Mutating a nanobody against a YcfA family protein

The target is a YcfA family protein, with the sequence: MDKLPVVSGREVVRRLEKVGFVFVRRKGSHMILRREVPPKMTLSVPDHKELKRRTLKSILRQVNLPVEEFERLK

The starting nanobody is: EVQLVESGGGVVQPGRSLRLSCAASGFTFSKAAMHWVRQAPGKGLEWIGNIFPGGVKIYNPSLKSLVTISRDDSTNTLYLQMNSLRAEDTAIYYCAKYDLSGSYRYYGTGADYWGKGTLVTVSS

The predicted pose of the binder on its target:
């Protein structure tokens, strides 16, 4: 059973805003976020209607957010 | 007035577990992002992890297997469970609050408030 949800880039941004990320700007087809709480970081999220599984997995790994915790942000 | 009071520190043998507490008052605890941070002697601050409203947690990957953060919104208490403690875990452990209710677009730098810290010494 695959635990990764099927989500858009904008849904990812909406959920990550609940854990300290803010939208900064658009760069091409990507939305640029910054996390202003520790650990501080910059993150790029494609503005696609459906993110590839590999892309979502990479984003969650970069932000240290398990899928289970990500799903609690719905 | 915001108050954060850590407790539970002390001297502990390597391999043991320890639970730290942080008693919070003076703000709406359930709406605050809470953090644990530590500082080993002669070192900089090392982030341990965050717990957000609703209980979502994000950990420092290097500490993820050793620590568990939890919160009890009914008693305004933040917890840090540490397992299999090692000498390198000797540090002052701080509870910290970051106020997300101000603006999602701009949070400034660092936490709004810090506790005074509690010393954990891991010594054989």
């Amino acid at each position: 059973m695959d635990k990764l949800p099927v989500v858009s880039g904008r849904e990812v941004v909406r959920r990550l805003e609940k854990v300290g990320f803010v939208f900064v700007r658009r760069k091409g087809s990507h939305m640029i976020l910054r996390r202003e709480v520790p650990p501080k970081m910059t993150l790029s999220v494609p503005d696609h209607k459906e993110l590839k599984r590999r892309t979502l997995k990479s984003i969650l790994r970069q932000v240290n957010l398990p899928v289970e915790e990500f799903e609690r942000l719905k | 007035e915001v108050q954060l009071v850590e407790s539970g520190g002390g001297v502990v043998q390597p391999g043991r577990s320890l639970r730290l507490s942080c008693a919070a008052s003076g703000f709406t605890f359930s709406k605050a992002a809470m953090h644990w941070v530590r500082q080993a002697p002669g070192k900089g601050l090392e982030w341990i992890g965050n717990i957000f409203p609703g209980g979502v947690k994000i950990y420092n990957p290097s500490l993820k297997s050793l620590v568990t953060i939890s919160r009890d919104d009914s008693t305004n208490t933040l917890y840090l469970q540490m397992n299999s403690l090692r000498a390198e875990d000797t540090a002052i452990y701080y509870c910290a609050k970051y106020d997300l209710s101000g603006s999602y677009r701009y949070y400034g730098t660092g936490a709004d408030y810090w506790g005074k810290g509690t010393l954990v010494t891991v010594s054989s």

Every structure and outcome here is a computed prediction, and none has been tested by experiment.

Binder L100, numbered sequentially along the chain, sits in CDR3 and grazes target K18 and V37. Is the interaction likely to be reinforced by L100I? No, it is likely left about as it is. Isoleucine grazes only V37, and reshaping so marginal a contact probably matters little. The starting nanobody remains the working design.

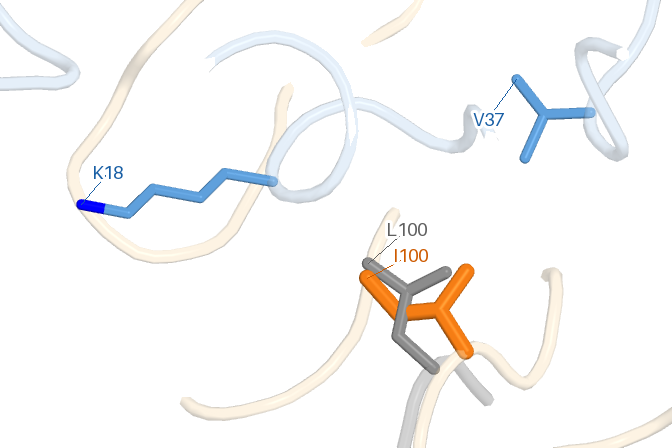
L100I beside target K18 and V37, with the old side chain gray, the new one orange and target residues blue. Here and below, any dashes link polar atoms that lie close in one sampled model; the text follows the consensus of the predictions, so the two can differ.

In CDR2, binder I58 rests against target V19, N64 and L65. How would I58V change the interaction? It is predicted to weaken it, so isoleucine stays. The mutant cannot be placed reliably on the target, but valine is a carbon shorter and may fill this largely hydrophobic patch less well.

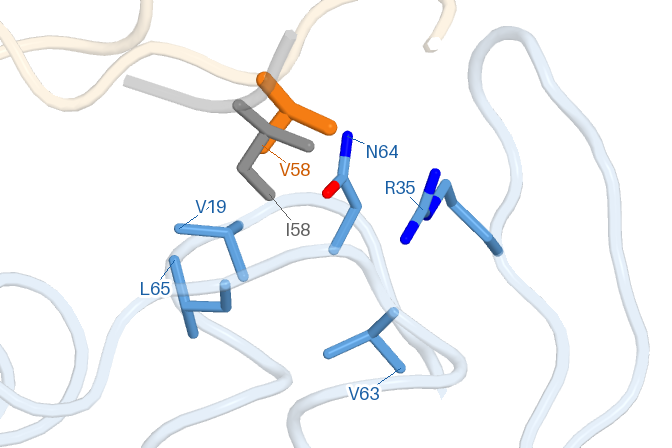
I58V with target V19, R35, V63, N64 and L65.

Binder Y104, in CDR3, only brushes target V22. Is binding diminished in the Y104L mutant? No, predicted binding is about the same, and the mutation is not kept. Leucine brushes V22 too, which suggests that the aromatic ring adds little here.

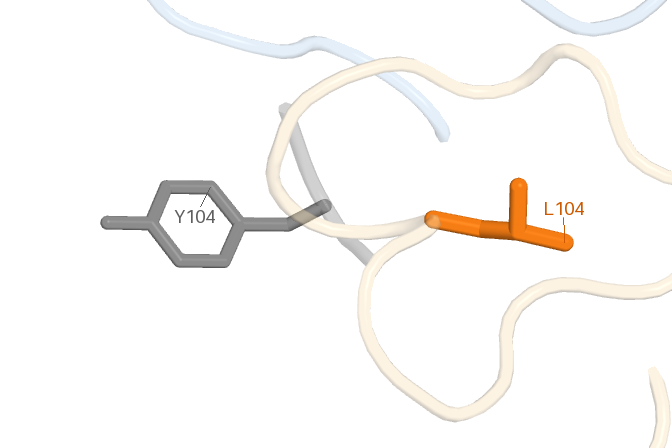
Y104L, with the old binder laid onto the new pose and no target residue near enough to draw.

Binder F52, in CDR2, lies against target V19. Is the interaction likely to be reinforced by F52W? Yes, it is likely reinforced, and F52W enters the working design. Tryptophan keeps V19 and extends to target G20 and V37, while binder V56 also meets V19. The larger ring system seems to span nonpolar surface that phenylalanine only partly covers.

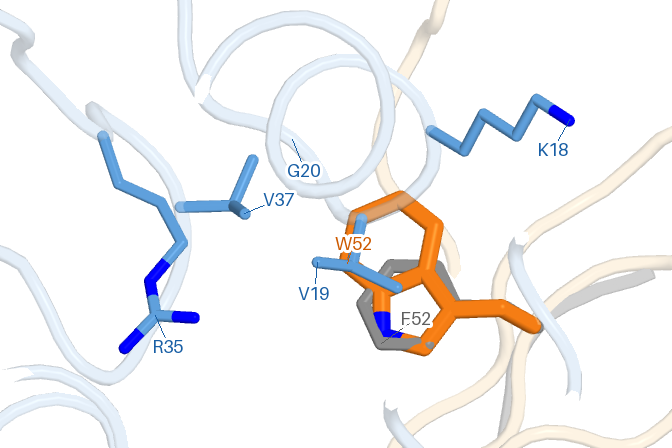
F52W with target K18, V19, G20, R35 and V37.

In CDR3, binder Y98 now sits against target V37 and P38, and binder Y104 skims target V22 and E36. How would Y98F/Y104R change the interaction? It is predicted to strengthen it, and both mutations are carried forward. F98 keeps the same partners, R104 finds no lasting one, and binder N50 loses its hydrogen bond to the backbone of target P38. Shedding a hydroxyl may suit the nonpolar V37 and P38, but the contacts do not explain the gain, and neither mutation can take the credit alone.

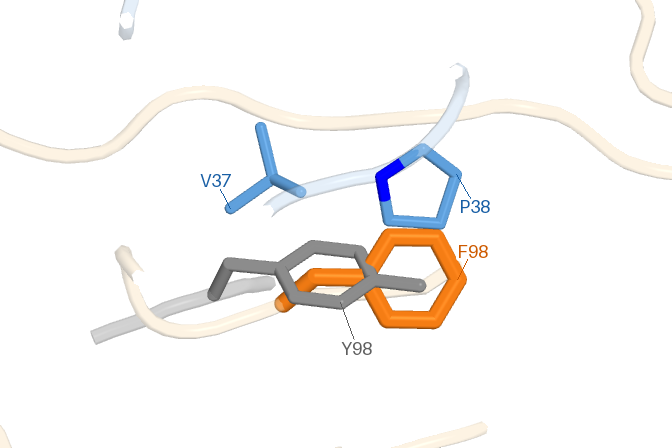
Y98F with target V37 and P38.

Binder H35, in CDR1, leans on target P38. Is binding diminished in the H35L mutant? Yes, predicted binding is greatly diminished, and histidine stays. Leucine makes no stable contact and binder W52 loses target G20, although binder N50 regains its hydrogen bond. The flat, polar histidine ring may both meet the target loop and support neighbouring binder side chains.

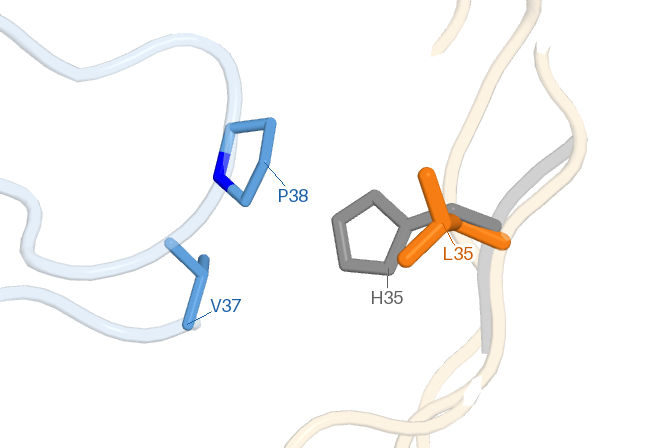
H35L with target V37 and P38.

Binder F98 covers target V37 and P38. Is the interaction likely to be reinforced by F98N? No, it is likely undermined severely, and F98 remains. Asparagine reaches V37 but loses P38. Aromatic rings stack well against proline, and a small polar amide probably cannot replace the ring that phenylalanine and tyrosine both offer.

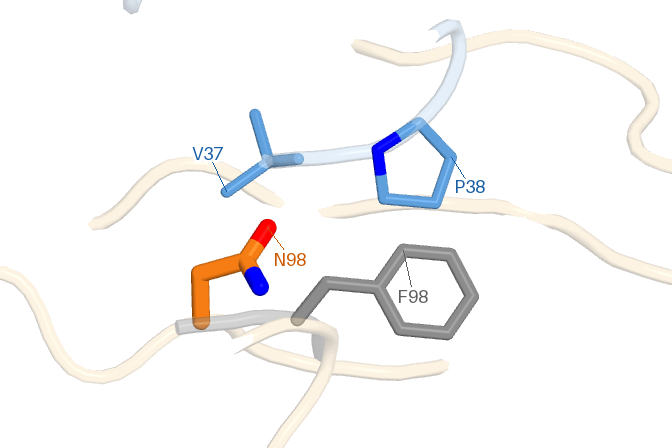
F98N with target V37 and P38.

Close to that ring in CDR3, binder S101 lightly touches target E36. How would F98Y/S101F change the interaction? It is expected to weaken it greatly, so the pair is discarded. No dependable pose emerges. The restored hydroxyl may be unwelcome, or phenylalanine may be too bulky beside E36, but the two effects cannot be separated.

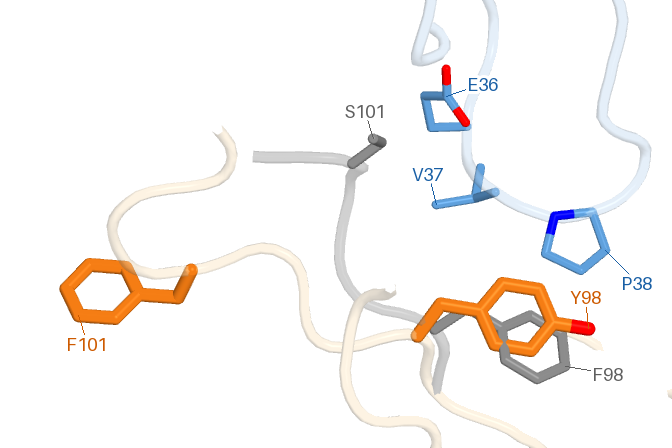
F98Y/S101F laid onto the earlier design's pose, with target E36, V37 and P38.

In CDR2, binder W52 spans target V19, G20 and V37, and the backbone of binder G54 hydrogen-bonds to target R72. Is binding diminished in the W52F/G54L mutant? Yes, computed binding falls sharply, and neither mutation is kept. F52 holds only V19, and L54 merely grazes R72. Binder I58 also loses target L65, while binder K57 moves away from the like charge of R72. Glycine's flexibility may permit the hydrogen bond, but the smaller ring at 52 could account for the loss too.

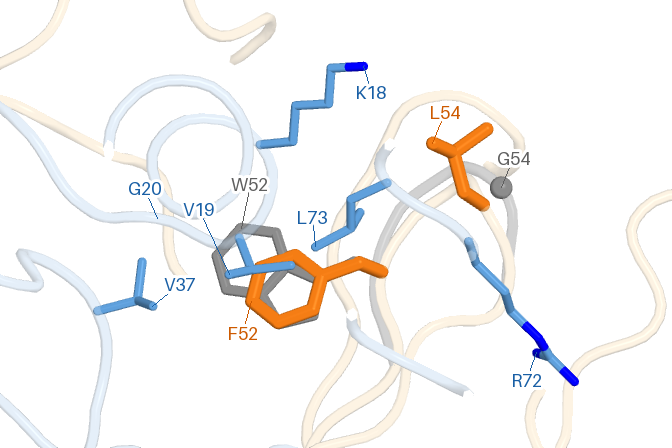
W52F/G54L with target K18, V19, G20, V37, R72 and L73.

Suppose the glycine stays and only binder W52, over target V19, G20 and V37, changes. Is the interaction likely to be reinforced by W52F alone? No, it is likely undermined badly, and tryptophan stays. Contact again shrinks to V19, and the separation of binder K57 from target R72 does not compensate. The reversion is thus costly by itself, probably through lost coverage of G20 and V37.

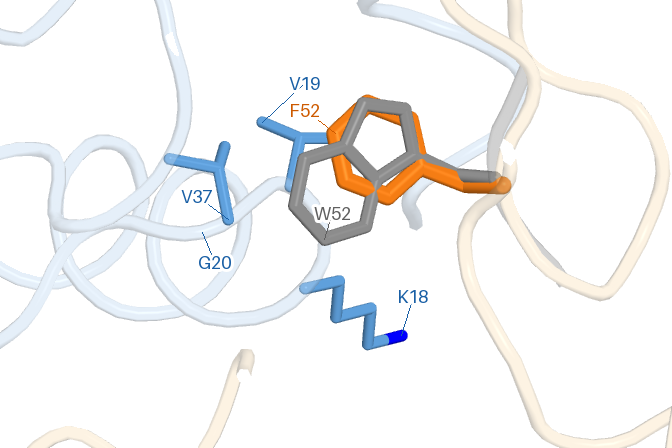
W52F with target K18, V19, G20 and V37.

Now take the same tryptophan together with binder S101, at the edge of target E36. How would W52F/S101L change the interaction? It is predicted to weaken it greatly, leaving the working design unchanged. The pose is too uncertain to read. Since W52F already does harm alone, we can say only that leucine at 101 fails to rescue it.

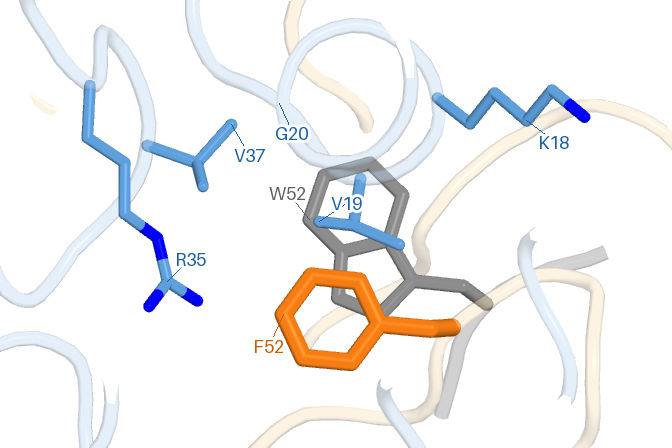
W52F with target K18, V19, G20, R35 and V37.

Return to binder I58, nestled among target V19, N64 and L65. Is binding diminished in the I58T mutant? Yes, modelled binding is much diminished, and I58 is retained. There is no trustworthy pose, but threonine is short like valine and polar as well. Together, the two mutants suggest that this patch needs both reach and hydrophobicity.

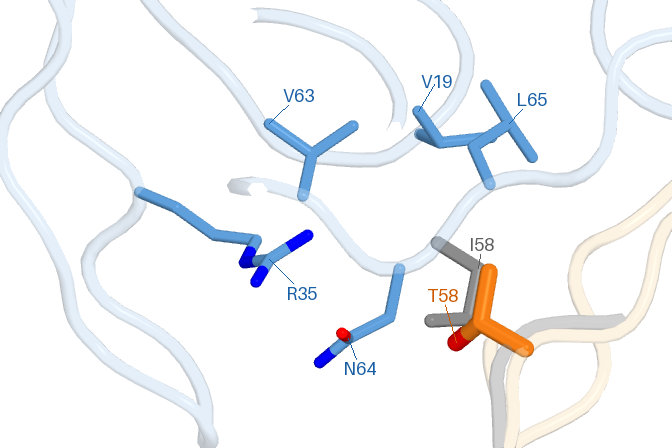
I58T laid onto the earlier design's pose, with target V19, R35, V63, N64 and L65.

Binder H35 touches target P38, and binder R105, in CDR3, hydrogen-bonds to the backbone of target F23. Is the interaction likely to be reinforced by H35V/R105K? No, it is likely undermined severely, and both are dropped. Neither new side chain holds a contact, and binder V56 loses target V19, though binder N50 recovers its bond to P38. The earlier leucine result makes position 35 a plausible cause, but lysine may contribute.

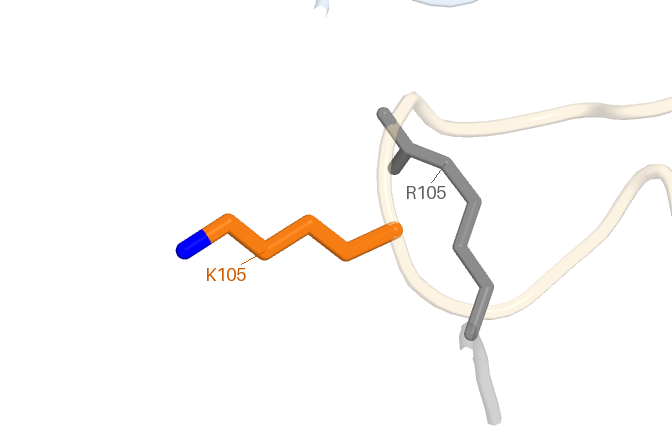
R105K, with the old binder laid onto the new pose and no target residue near enough to draw.

Consider binder R105 by itself, with its bond to the backbone of target F23. How would R105Y change the interaction? It is predicted to strengthen it, and R105Y joins the working design. Tyrosine gives up that bond and lies against E17 and K18 on a target helix. Its binder neighbour Y106 now rests on K18 and hydrogen-bonds to that residue's backbone, while binder V56 loses target V19. The loop appears to resettle, with two rings covering the hydrocarbon stems of charged side chains.

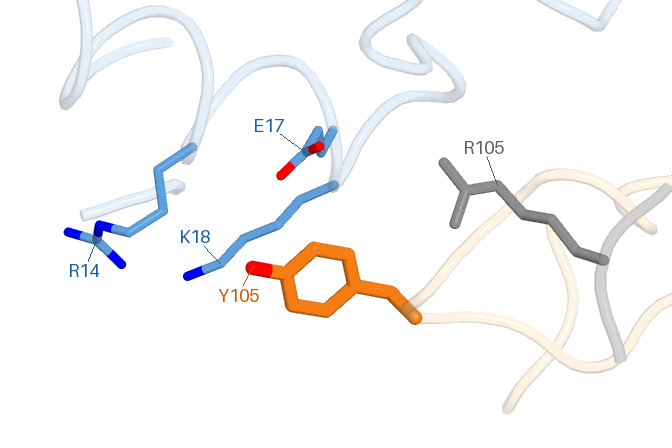
R105Y, with the old binder laid onto the new pose, beside target R14, E17 and K18.

Binder Y106 thus meets target K18 through both packing and a hydrogen bond. Is binding diminished in the Y106A mutant? Yes, predicted binding drops steeply, and tyrosine stays. Alanine has no lasting contact with the target, presumably because a methyl group cannot match the reach of the ring and its hydroxyl.

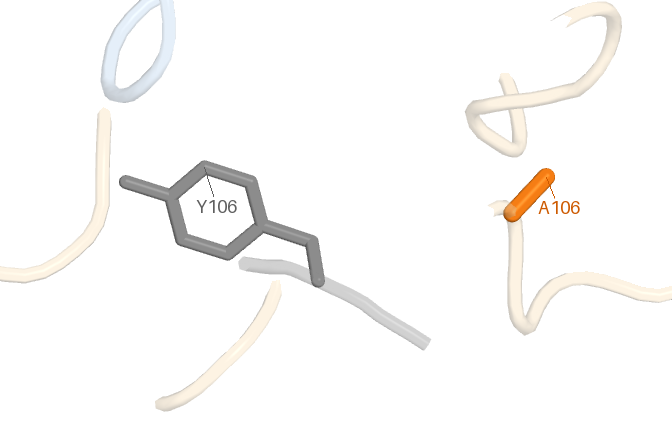
Y106A, with the old binder laid onto the new pose and no target residue near enough to draw.

Earlier in CDR3, binder G102 brushes target V22, and binder S103 brushes target E17 and V22. Is the interaction likely to be reinforced by G102Y/S103D? No, it is likely undermined badly, and the pair is set aside. Without a reliable pose, the cause is open. Tyrosine may strain a turn that needs glycine, or aspartate may repel E17.

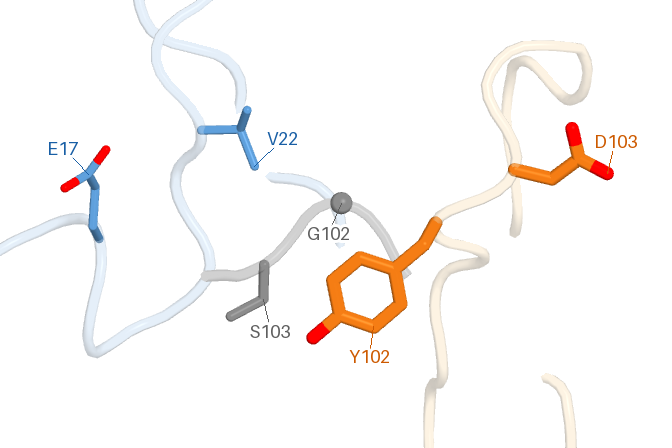
G102Y/S103D laid onto the earlier design's pose, with target E17 and V22.

Binder R104 arrived without a firm partner, but in the present working design it forms a salt bridge with target E17. How would R104L change the interaction? It is expected to weaken it greatly, so arginine stays. The mutant's pose is uncertain, but leucine cannot pair with a charge, a likely reason for the loss. Notice that leucine is harmless in place of the original tyrosine, where there is no salt bridge to lose.

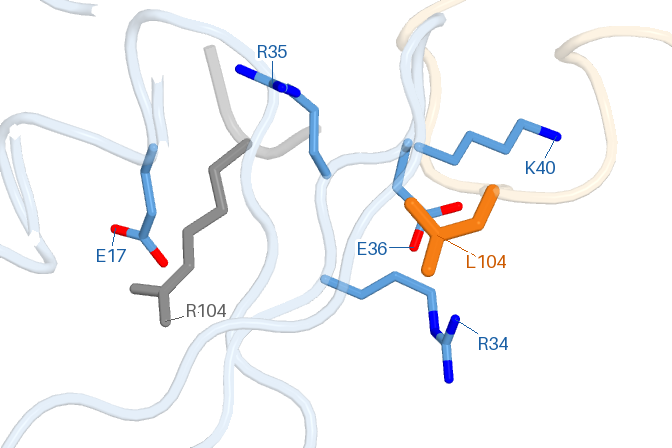
R104L laid onto the earlier design's pose, with target E17, R34, R35, E36 and K40.

Binder W52 still covers target V19, G20 and V37, and binder L100 now rests against V37 too. Is binding diminished in the W52H/L100V mutant? Yes, computed binding is greatly diminished, and neither mutation is kept. V100 retains V37, but H52 holds only V19. New contacts from binder V56 to target V19, and from binder Y106 to target V19 and G20, do not make up the difference. The resemblance to W52F points toward the smaller ring, though L100V may share the blame.

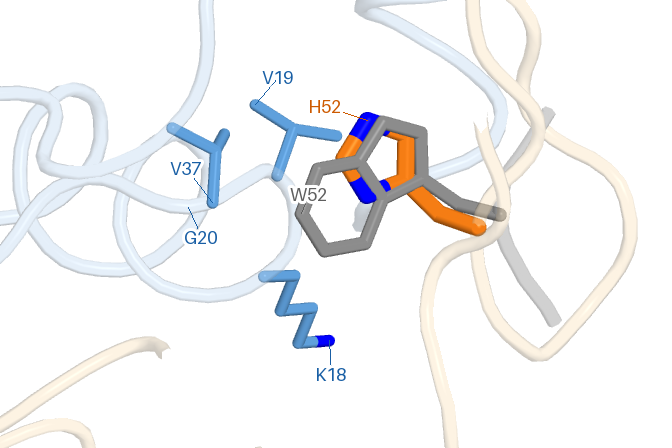
W52H with target K18, V19, G20 and V37.

The best design overall carries F52W/Y98F/Y104R/R105Y, has a confidently modelled interface, and is predicted to bind far better than the start. Its sequence is: EVQLVESGGGVVQPGRSLRLSCAASGFTFSKAAMHWVRQAPGKGLEWIGNIWPGGVKIYNPSLKSLVTISRDDSTNTLYLQMNSLRAEDTAIYYCAKFDLSGSRYYYGTGADYWGKGTLVTVSS

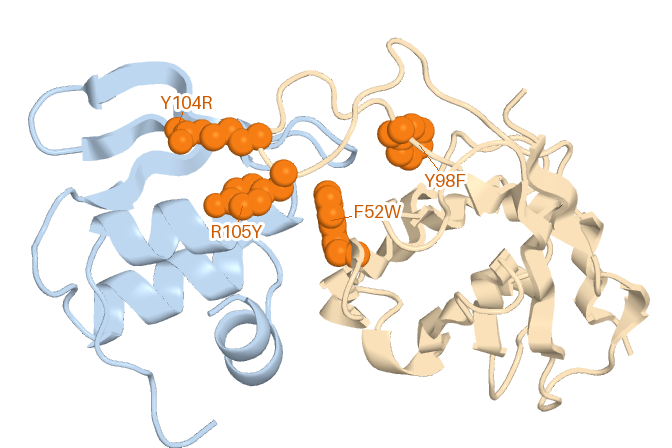
The whole final complex, with the target pale blue, the binder pale orange and the side chains that differ from the start as orange spheres.

What, then, does this target want from a binder? The predictions favor broad nonpolar coverage: tryptophan at binder position 52 across target V19, G20 and V37, an aromatic ring at 98 against target V37 and P38, and isoleucine at 58 against target V19, N64 and L65. At the target's E17 and K18, they favor arginine at binder position 104 for a salt bridge and tyrosines at 105 and 106 for packing and a hydrogen bond. They also favor keeping binder H35 beside the target's V37 and P38 loop.

Other modelled contacts are never tested in isolation. The binder's framework residue W47 lies on target P38 and P39, its P61 on target N64 and its V56 on target L73, while the backbones of its G54 and G55 bond to target R72.

The predictions argue against smaller rings at binder position 52, shorter or polar side chains at 58, a small polar one at 98, aliphatic replacements at 35, and removal of the charge at 104 or the ring at 106. Added bulk at 54, 101 or 102 and an acid at 103 also deserve caution, though each fares poorly only in the company of another mutation and is never tried alone.